Binder variants against Endonuclease III

The target is Endonuclease III: MTEPSSTQEGPPSNGTYTLLVAVTERFEAEVGALGRKRFDAPVYCYTGSAFGTGGFGRIDRHRRLAAGESDARHWHVDYLLGHQATTLAGVVKTHGEDVECVVARRLGDGPISGFGASDCDCPSHLVSREGFDAAIAEVQTVHADIVDAAAVTVEQFE

The starting design is an 83-residue minibinder: NNLSAGEQERERERESRERRARKLRKHIREVARVLVKKGDVEYFKEFLRDIVEMGYPLDERTLRLMEKLLEEVKREVARQRQQ

A model of the two together, with the target as the first chain:
């Protein structure tokens, strides 16, 4: 077994991510302080960052919540992921870079103002799309256009 | 210049951390405001625990905010029950 030739390390375990959420039927839900919101689209893309000490372990939290293994409703996205009409279907990750606002801006406006918003100028970090295959390909392209494509990984869940 | 490039990278990292901390504090205030109205101290405690368990880099300002708002929520719920 040969070690890397110099300071080479595996990809960073932190960075920026976009979740792909499939919706089986339209629904309404209270989204914390944002109030009652309608979710009419078959696919949603949520962009966040994972720079805590657990890094992308935040995605594991999202998966547990989406699987019904947690009833937490602390973040805007929890109300989407925890709804019975949704499935967390995939994720696109940019390793090692905080490009959350850039990705969100590139994906465009979304149906729910203020969803997951930060100090950036983005109106929302949640956008809707009409099909999963096109959405995940678009999200992957957006991430890869901002950073070195080698820093981008894509995972489809079940 | 190597040192100049290194200094630029450290500055970008600091700005990113500061931005994330401000976003977190804004959200903590939002949640506290909602939960004060609902009188739900235990849910606010769970929220704060989630923040800690996720390993967010909590600066001193954010920690003070969490402590201050938890006490405020407790006092307001207690005040409401005495009416």
């Amino acid at each position: 077994m040969t070690e890397p030739s110099s300071t080479q390390e595996g990809p960073p375990s932190n960075g920026t991510y976009t979740l792909l959420v499939a919706v089986t039927e339209r629904f309404e839900a209270e989204v914390g302080a944002l109030g009652r919101k309608r979710f009419d689209a078959p696919v949603y893309c949520y962009t966040g960052s994972a720079f805590g000490t657990g890094g992308f372990g935040r995605i594991d939290r999202h998966r547990r919540l989406a699987a019904g293994e947690s009833d937490a409703r602390h973040w805007h996205v929890d109300y989407l992921l925890g709804h019975q009409a949704t499935t967390l279907a995939g994720v696109v990750k940019t390793h090692g870079e905080d490009v959350e606002c850039v990705v969100a801006r590139r994906l465009g406006d979304g149906p729910i103002s203020g969803f997951g918003a930060s100090d950036c100028d983005c109106p929302s970090h949640l956008v809707s799309r009409e099909g999963f295959d096109a959405a995940i390909a678009e999200v992957q392209t957006v991430h890869a256009d901002i950073v070195d494509a080698a820093a981008v990984t894509v995972e489809q869940f079940e | 210049n190597n040192l100049s490039a290194g200094e630029q990278e450290r500055e970008r990292e600091r700005e990113s951390r500061e931005r994330r901390a401000r976003k977190l504090r804004k959200h903590i205030r939002e949640v506290a405001r909602v939960l004060v109205k609902k009188g739900d101290v235990e849910y606010f405690k769970e929220f704060l625990r989630d923040i800690v368990e996720m390993g967010y880099p909590l600066d001193e300002r954010t920690l003070r905010l969490m402590e201050k708002l938890l006490e405020e929520v407790k006092r307001e719920v207690a005040r409401q029950r005495q009416q």

All structures and outcomes here are computed predictions, and binding has not been measured.

The first variant combines H27F and F47L, and it ranks worse than the start. In the starting binder, His27 hydrogen bonds to the backbone of target His74 and rests against Trp75, while binder Phe47 lies against those same residues. The variant cannot be placed reliably on the target, so its contacts are unknown, and neither mutation can be blamed alone.

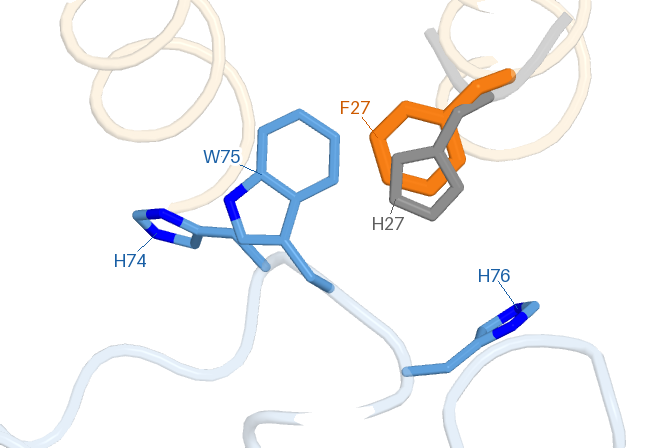
H27F laid onto the earlier pose, with the old side chain gray, the new one orange, and target His74, Trp75 and His76 blue. In every panel, a dashed line is a polar contact in that particular model; the text counts only contacts that most of the models share.

L24A leaves the ranking about the same. Binder Leu24 only grazes target Trp75, and alanine makes no lasting contact. Binder Phe47 also loses touch with Trp75, apparently at little cost. The mutation is not kept.

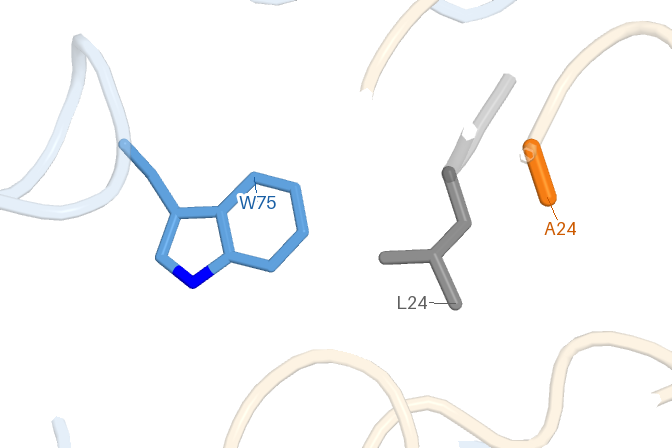
L24A beside target Trp75.

D50E is predicted to improve binding greatly. On the binder's second helix, both Asp50 and Glu50 form a salt bridge with target Arg61 and hydrogen bond to His74 and Trp75, but the packing moves from Arg61 to His74. The extra methylene probably lets the side chain reach the same partners with better geometry. This becomes the best design so far.

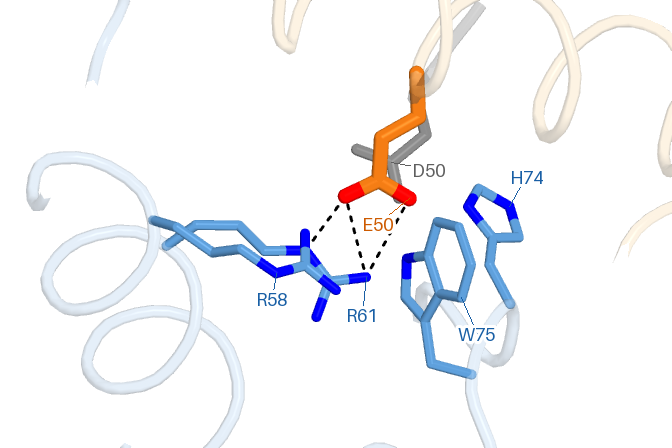
D50E among target Arg58, Arg61, His74 and Trp75.

Made on that design, R22Y ranks worse. Binder Arg22 forms a salt bridge with target Asp119, whereas tyrosine merely leans against it. The lost charge pairing seems to outweigh new contacts from binder Lys26 to target Ser118 and from binder Met54 to target Gly54.

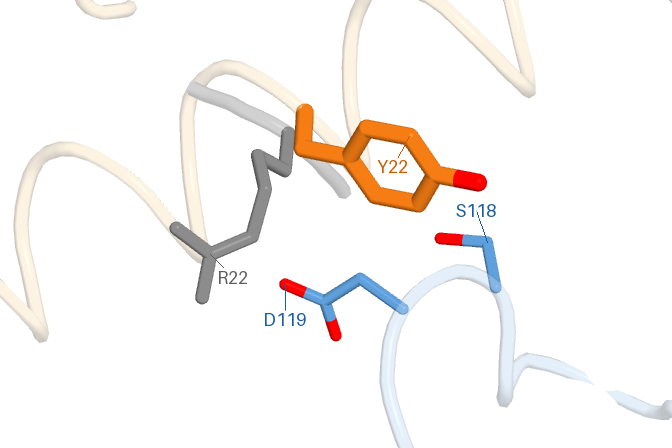
R22Y near target Ser118 and Asp119.

R19E is predicted to destabilize the complex severely. Binder Arg19 makes a salt bridge with target Asp98 and sits against Asp119, while glutamate only brushes target Cys101, Cys120 and Cys122. Reversing the charge beside this acidic patch likely turns attraction into repulsion.

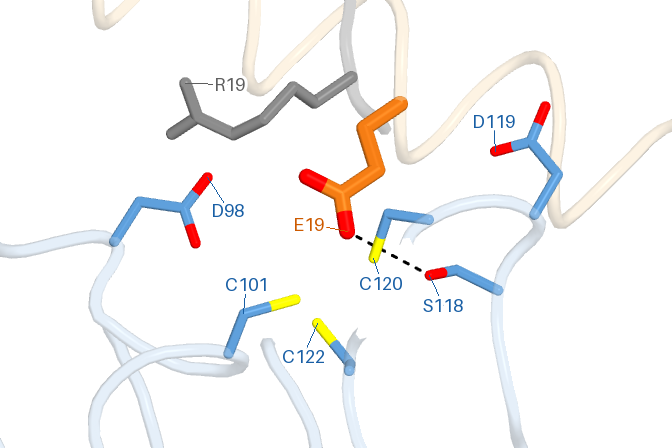
R19E with target Asp98, Asp119 and nearby cysteines.

With E30Q, the design ranks far worse. Binder Glu30 touches target Ala33 and hydrogen bonds to His76, but glutamine holds on to neither. Binder Ser16 also loses its contact with target Asp98, and binder Arg22 its salt bridge to target Asp119. Since glutamine is nearly the same size as glutamate, the carboxylate appears to be what matters.

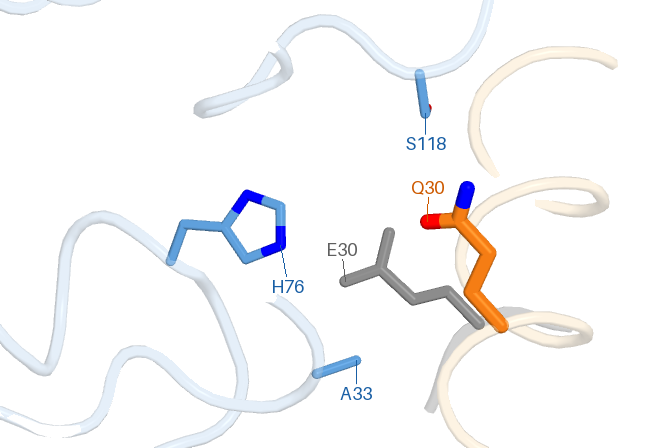
E30Q with target Ala33, His76 and Ser118.

L35A is predicted to stabilize the complex. Neither side chain at binder position 35 has a lasting contact with the target, and packing is lost between binder Tyr43 and target Arg73 and between binder Ile51 and target Trp75. The contacts do not explain the gain. L35A joins D50E in the best design so far.

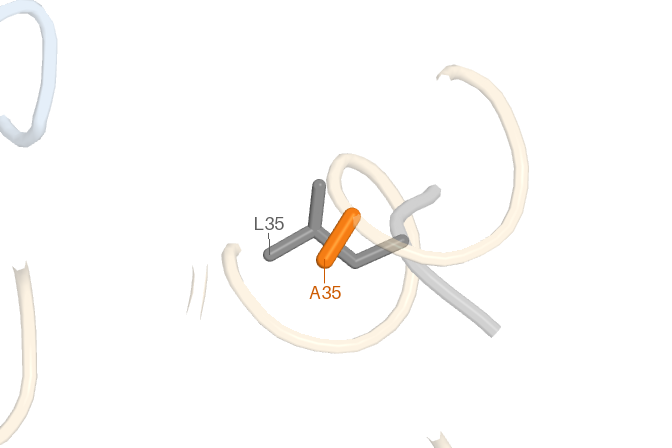
L35A, with no target residue close enough to draw.

H27K is predicted to impair binding. Lysine keeps the histidine's hydrogen bond to the backbone of target His74 and its contact with Trp75, although binder Glu50 no longer lies against target His74. A flexible, positively charged side chain may suit this aromatic site poorly.

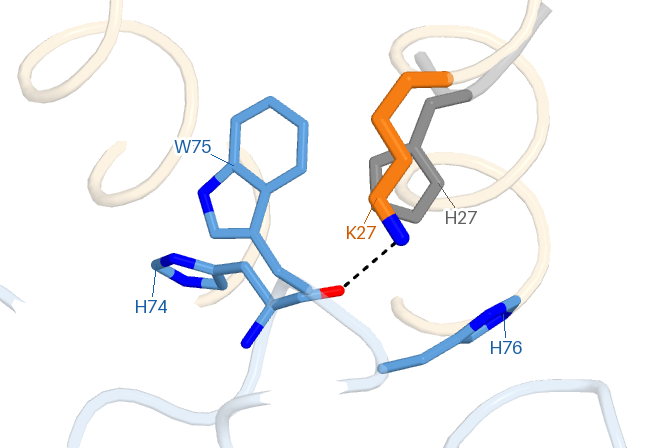
H27K beside target His74, Trp75 and His76.

At the same position, H27I ranks about level with the best design so far. Isoleucine stays against target Trp75 but gives up the backbone hydrogen bond, and binder Glu50 again loses its packing with target His74. New contacts may compensate: binder Arg22 and Val31 meet target Asp119 and His74 respectively, and binder Lys37 forms a salt bridge with the target's Glu30. The hydrogen bond thus looks replaceable, though the binder keeps His27.

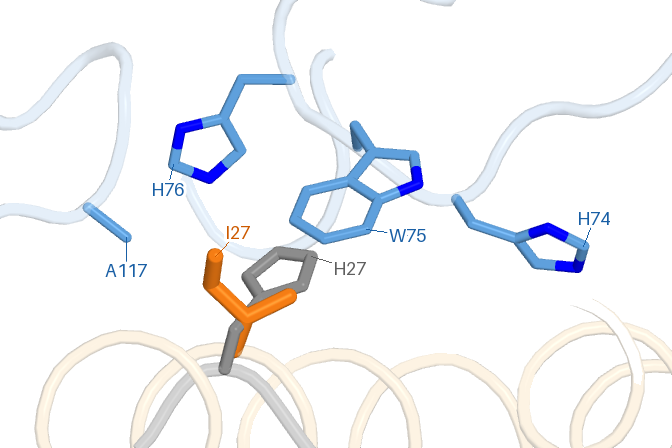
H27I beside target His74, Trp75, His76 and Ala117.

Together, S16K and K23F rank far worse. Binder Ser16 hydrogen bonds to target Asp98, which Lys16 hardly touches. Binder Lys23 has a salt bridge to target Glu100 and contacts with Asp119, all of which Phe23 trades for packing against target Ser118. Losing a charge pair is a plausible cause, but the effects of the two mutations cannot be separated.

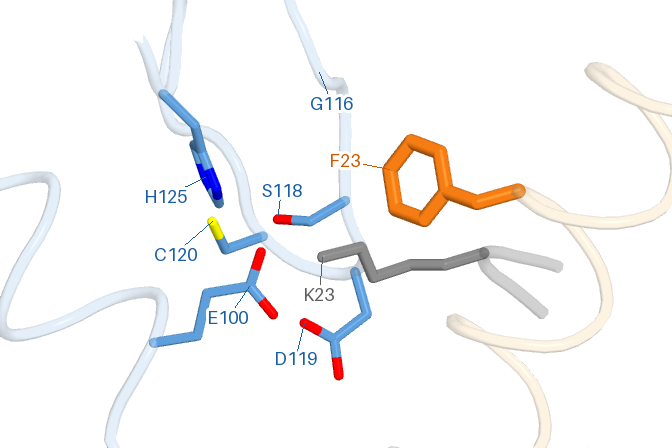
K23F with target Glu100, Ser118, Asp119 and their neighbours.

S16H alone is predicted to impair binding sharply. Histidine hydrogen bonds to target Asp121 instead of Asp98, binder Arg20 loses its salt bridge to target Asp98, and binder Glu50 stops packing against target His74. Contacts gained by binder His27, Tyr43 and Ile51 do not make up for this. A larger residue here may disturb the binder's hold on target Asp98.

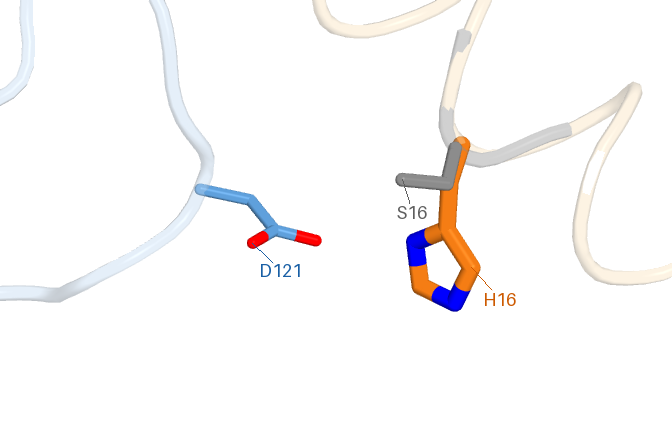
S16H and target Asp121, with the old binder laid onto the new pose.

The pair K23R and V34K is predicted to destabilize the complex greatly. Binder Arg23 gives up the salt bridge with target Glu100 for hydrogen bonds to the backbone of Ala117 and Cys120. Where binder Val34 touches target Ala33, Lys34 bonds to target Tyr79 and the Arg73 backbone. The binder shifts, and its losses include the Arg20 salt bridge to target Asp98 and the Glu30 contact with target Ala33. Either mutation could be responsible.

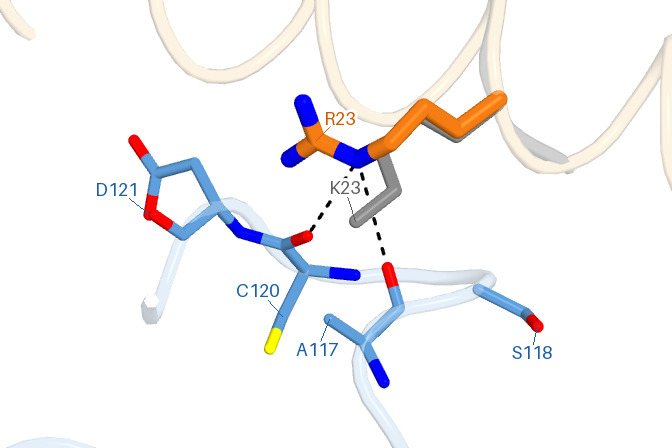
K23R near target Ala117, Ser118, Cys120 and Asp121, with the old binder laid onto the new pose.

A variant with A5P and P57E ranks better. Binder position 5 has no lasting target contact before or after. In a binder loop, Glu57 settles against target Phe51 and Gly52, which Pro57 only skims. Binder Tyr43 and Ile51 regain their packing with target Arg73 and Trp75, while binder Glu50 loses its hydrogen bond to that tryptophan. The closer fit of the loop may help, but neither mutation is tested alone. Both are carried forward.

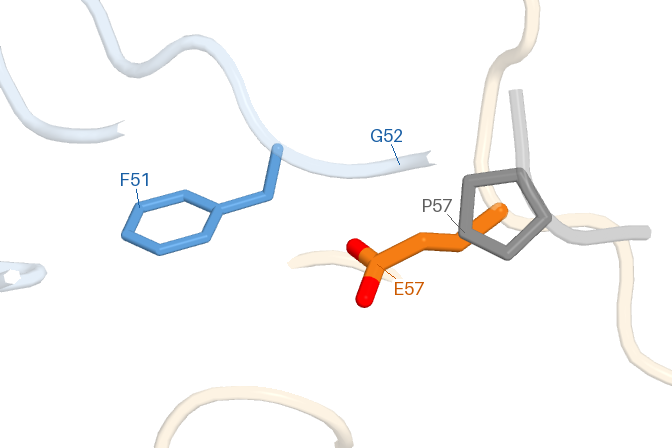
P57E beside target Phe51 and Gly52.

Combining E30L with Y43L is predicted to impair binding. Binder Leu30 still touches target Ala33 but cannot make the glutamate's hydrogen bonds to that residue's backbone and to target His76. Binder Tyr43 bonds to the backbone of target Arg73 and lies along Arg73 and His74, whereas Leu43 scarcely reaches His74. Both mutations remove polar contacts, and either may account for the result.

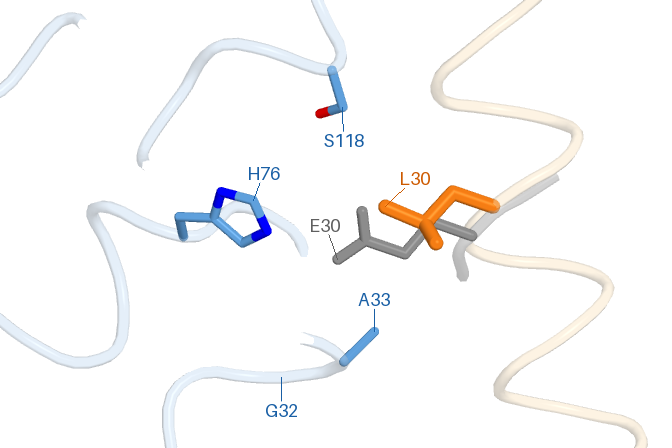
E30L with target Gly32, Ala33, His76 and Ser118.

E50H makes little difference to predicted binding. Histidine loses the salt bridge to target Arg61 and the hydrogen bond to His74, but it nestles against target Arg61, His74 and Trp75 and hydrogen bonds to Trp75. Binder Tyr43 loses its packing with target Arg73 and His74. A polar side chain that fills this site can apparently stand in for the charge pair. The binder retains Glu50.

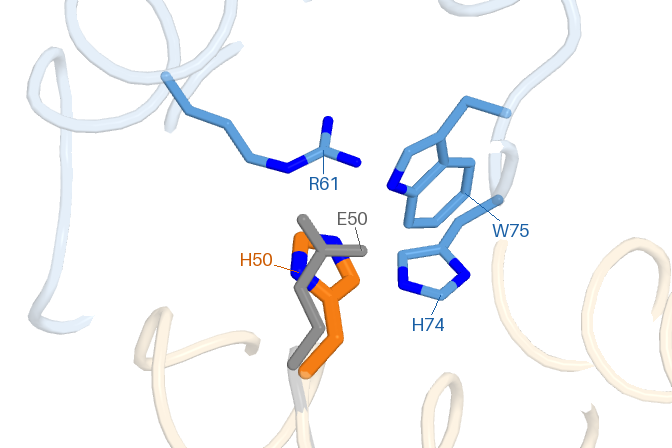
E50H among target Arg61, His74 and Trp75.

For E46H, the ranking is about unchanged. Binder Glu46 has only a faint contact with target His74, while histidine both hydrogen bonds to it and rests on it. That gain may be offset as binder Lys26 and Ile51 lose packing with target Ser118 and Trp75 respectively. The mutation is left out.

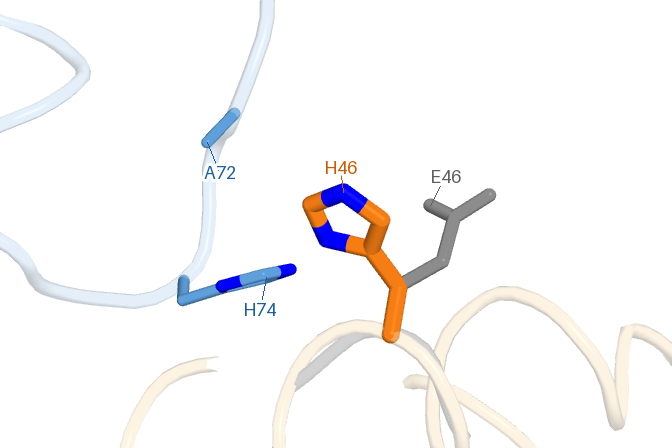
E46H near target Ala72 and His74.

G55Y ranks worse than the best design so far. The backbone of binder Gly55 hydrogen bonds to that of target Thr53, and tyrosine replaces this with glancing contacts to target Gly52, Thr53 and Arg58. Elsewhere, binder Ser16 and Glu50 gain hydrogen bonds, while Ile51 and Glu57 lose some packing. Glycine probably permits a close backbone approach that a bulky residue hinders.

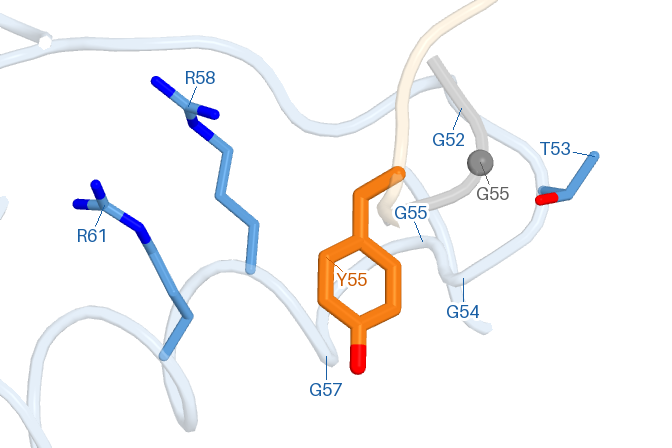
G55Y with target Gly52, Thr53, Arg58 and surrounding residues.

N2E is predicted to leave the complex about as stable as before. Neither residue at this position near the binder's N-terminus engages the target, and the mutation is not kept.

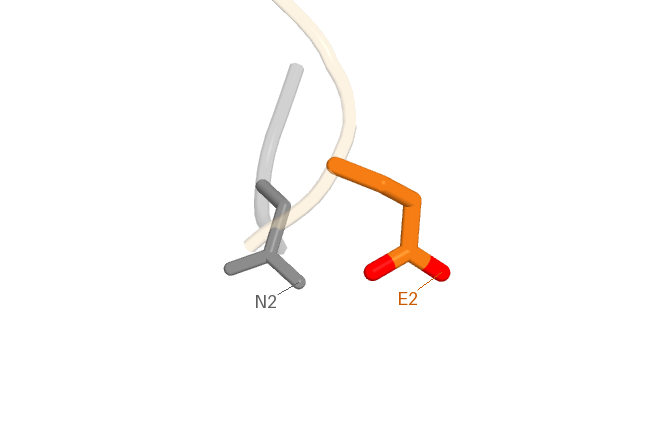
N2E, with the old binder laid onto the new pose and no target residue close enough to draw.

The best design overall carries A5P, L35A, D50E and P57E, ranks far better than the start and has a confidently predicted interface. Its sequence is: NNLSPGEQERERERESRERRARKLRKHIREVARVAVKKGDVEYFKEFLREIVEMGYELDERTLRLMEKLLEEVKREVARQRQQ

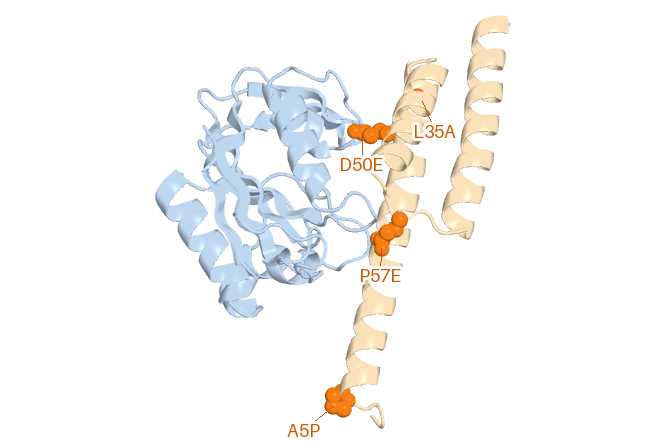
The final complex, with the target pale blue, the binder pale orange and the side chains that differ from the start as orange spheres.

The predictions favor a binder whose first helix presents positive charges to the target's acidic Asp98, Glu100 and Asp119. Binder Arg19, Arg20, Arg22 and Lys23 fill that role, with a small, polar Ser16 beside them. Further along, binder position 30 is best served by glutamate, facing target Ala33 and His76.

Around target Arg61, His74 and Trp75, the predictions favor a polar residue larger than aspartate at binder position 50: glutamate gives the largest gain, and histidine does about as well. Binder Tyr43, Phe47, Ile51, Met54 and Tyr56 supply aromatic and hydrophobic packing around this site, and position 27 accepts histidine or isoleucine. The binder's loop meets target Phe51 to Thr53 through Gly55 and Glu57, the latter favored only in a joint test with Pro5. Binder Ala35 is favored for reasons the contacts do not reveal.

The binder changes that the predictions argue against most strongly are a negative charge at 19, glutamine at 30, histidine at 16, and the paired mutations that replace Lys23. They also disfavor tyrosine at 22 or 55, lysine at 27, and the pairs H27F with F47L and E30L with Y43L.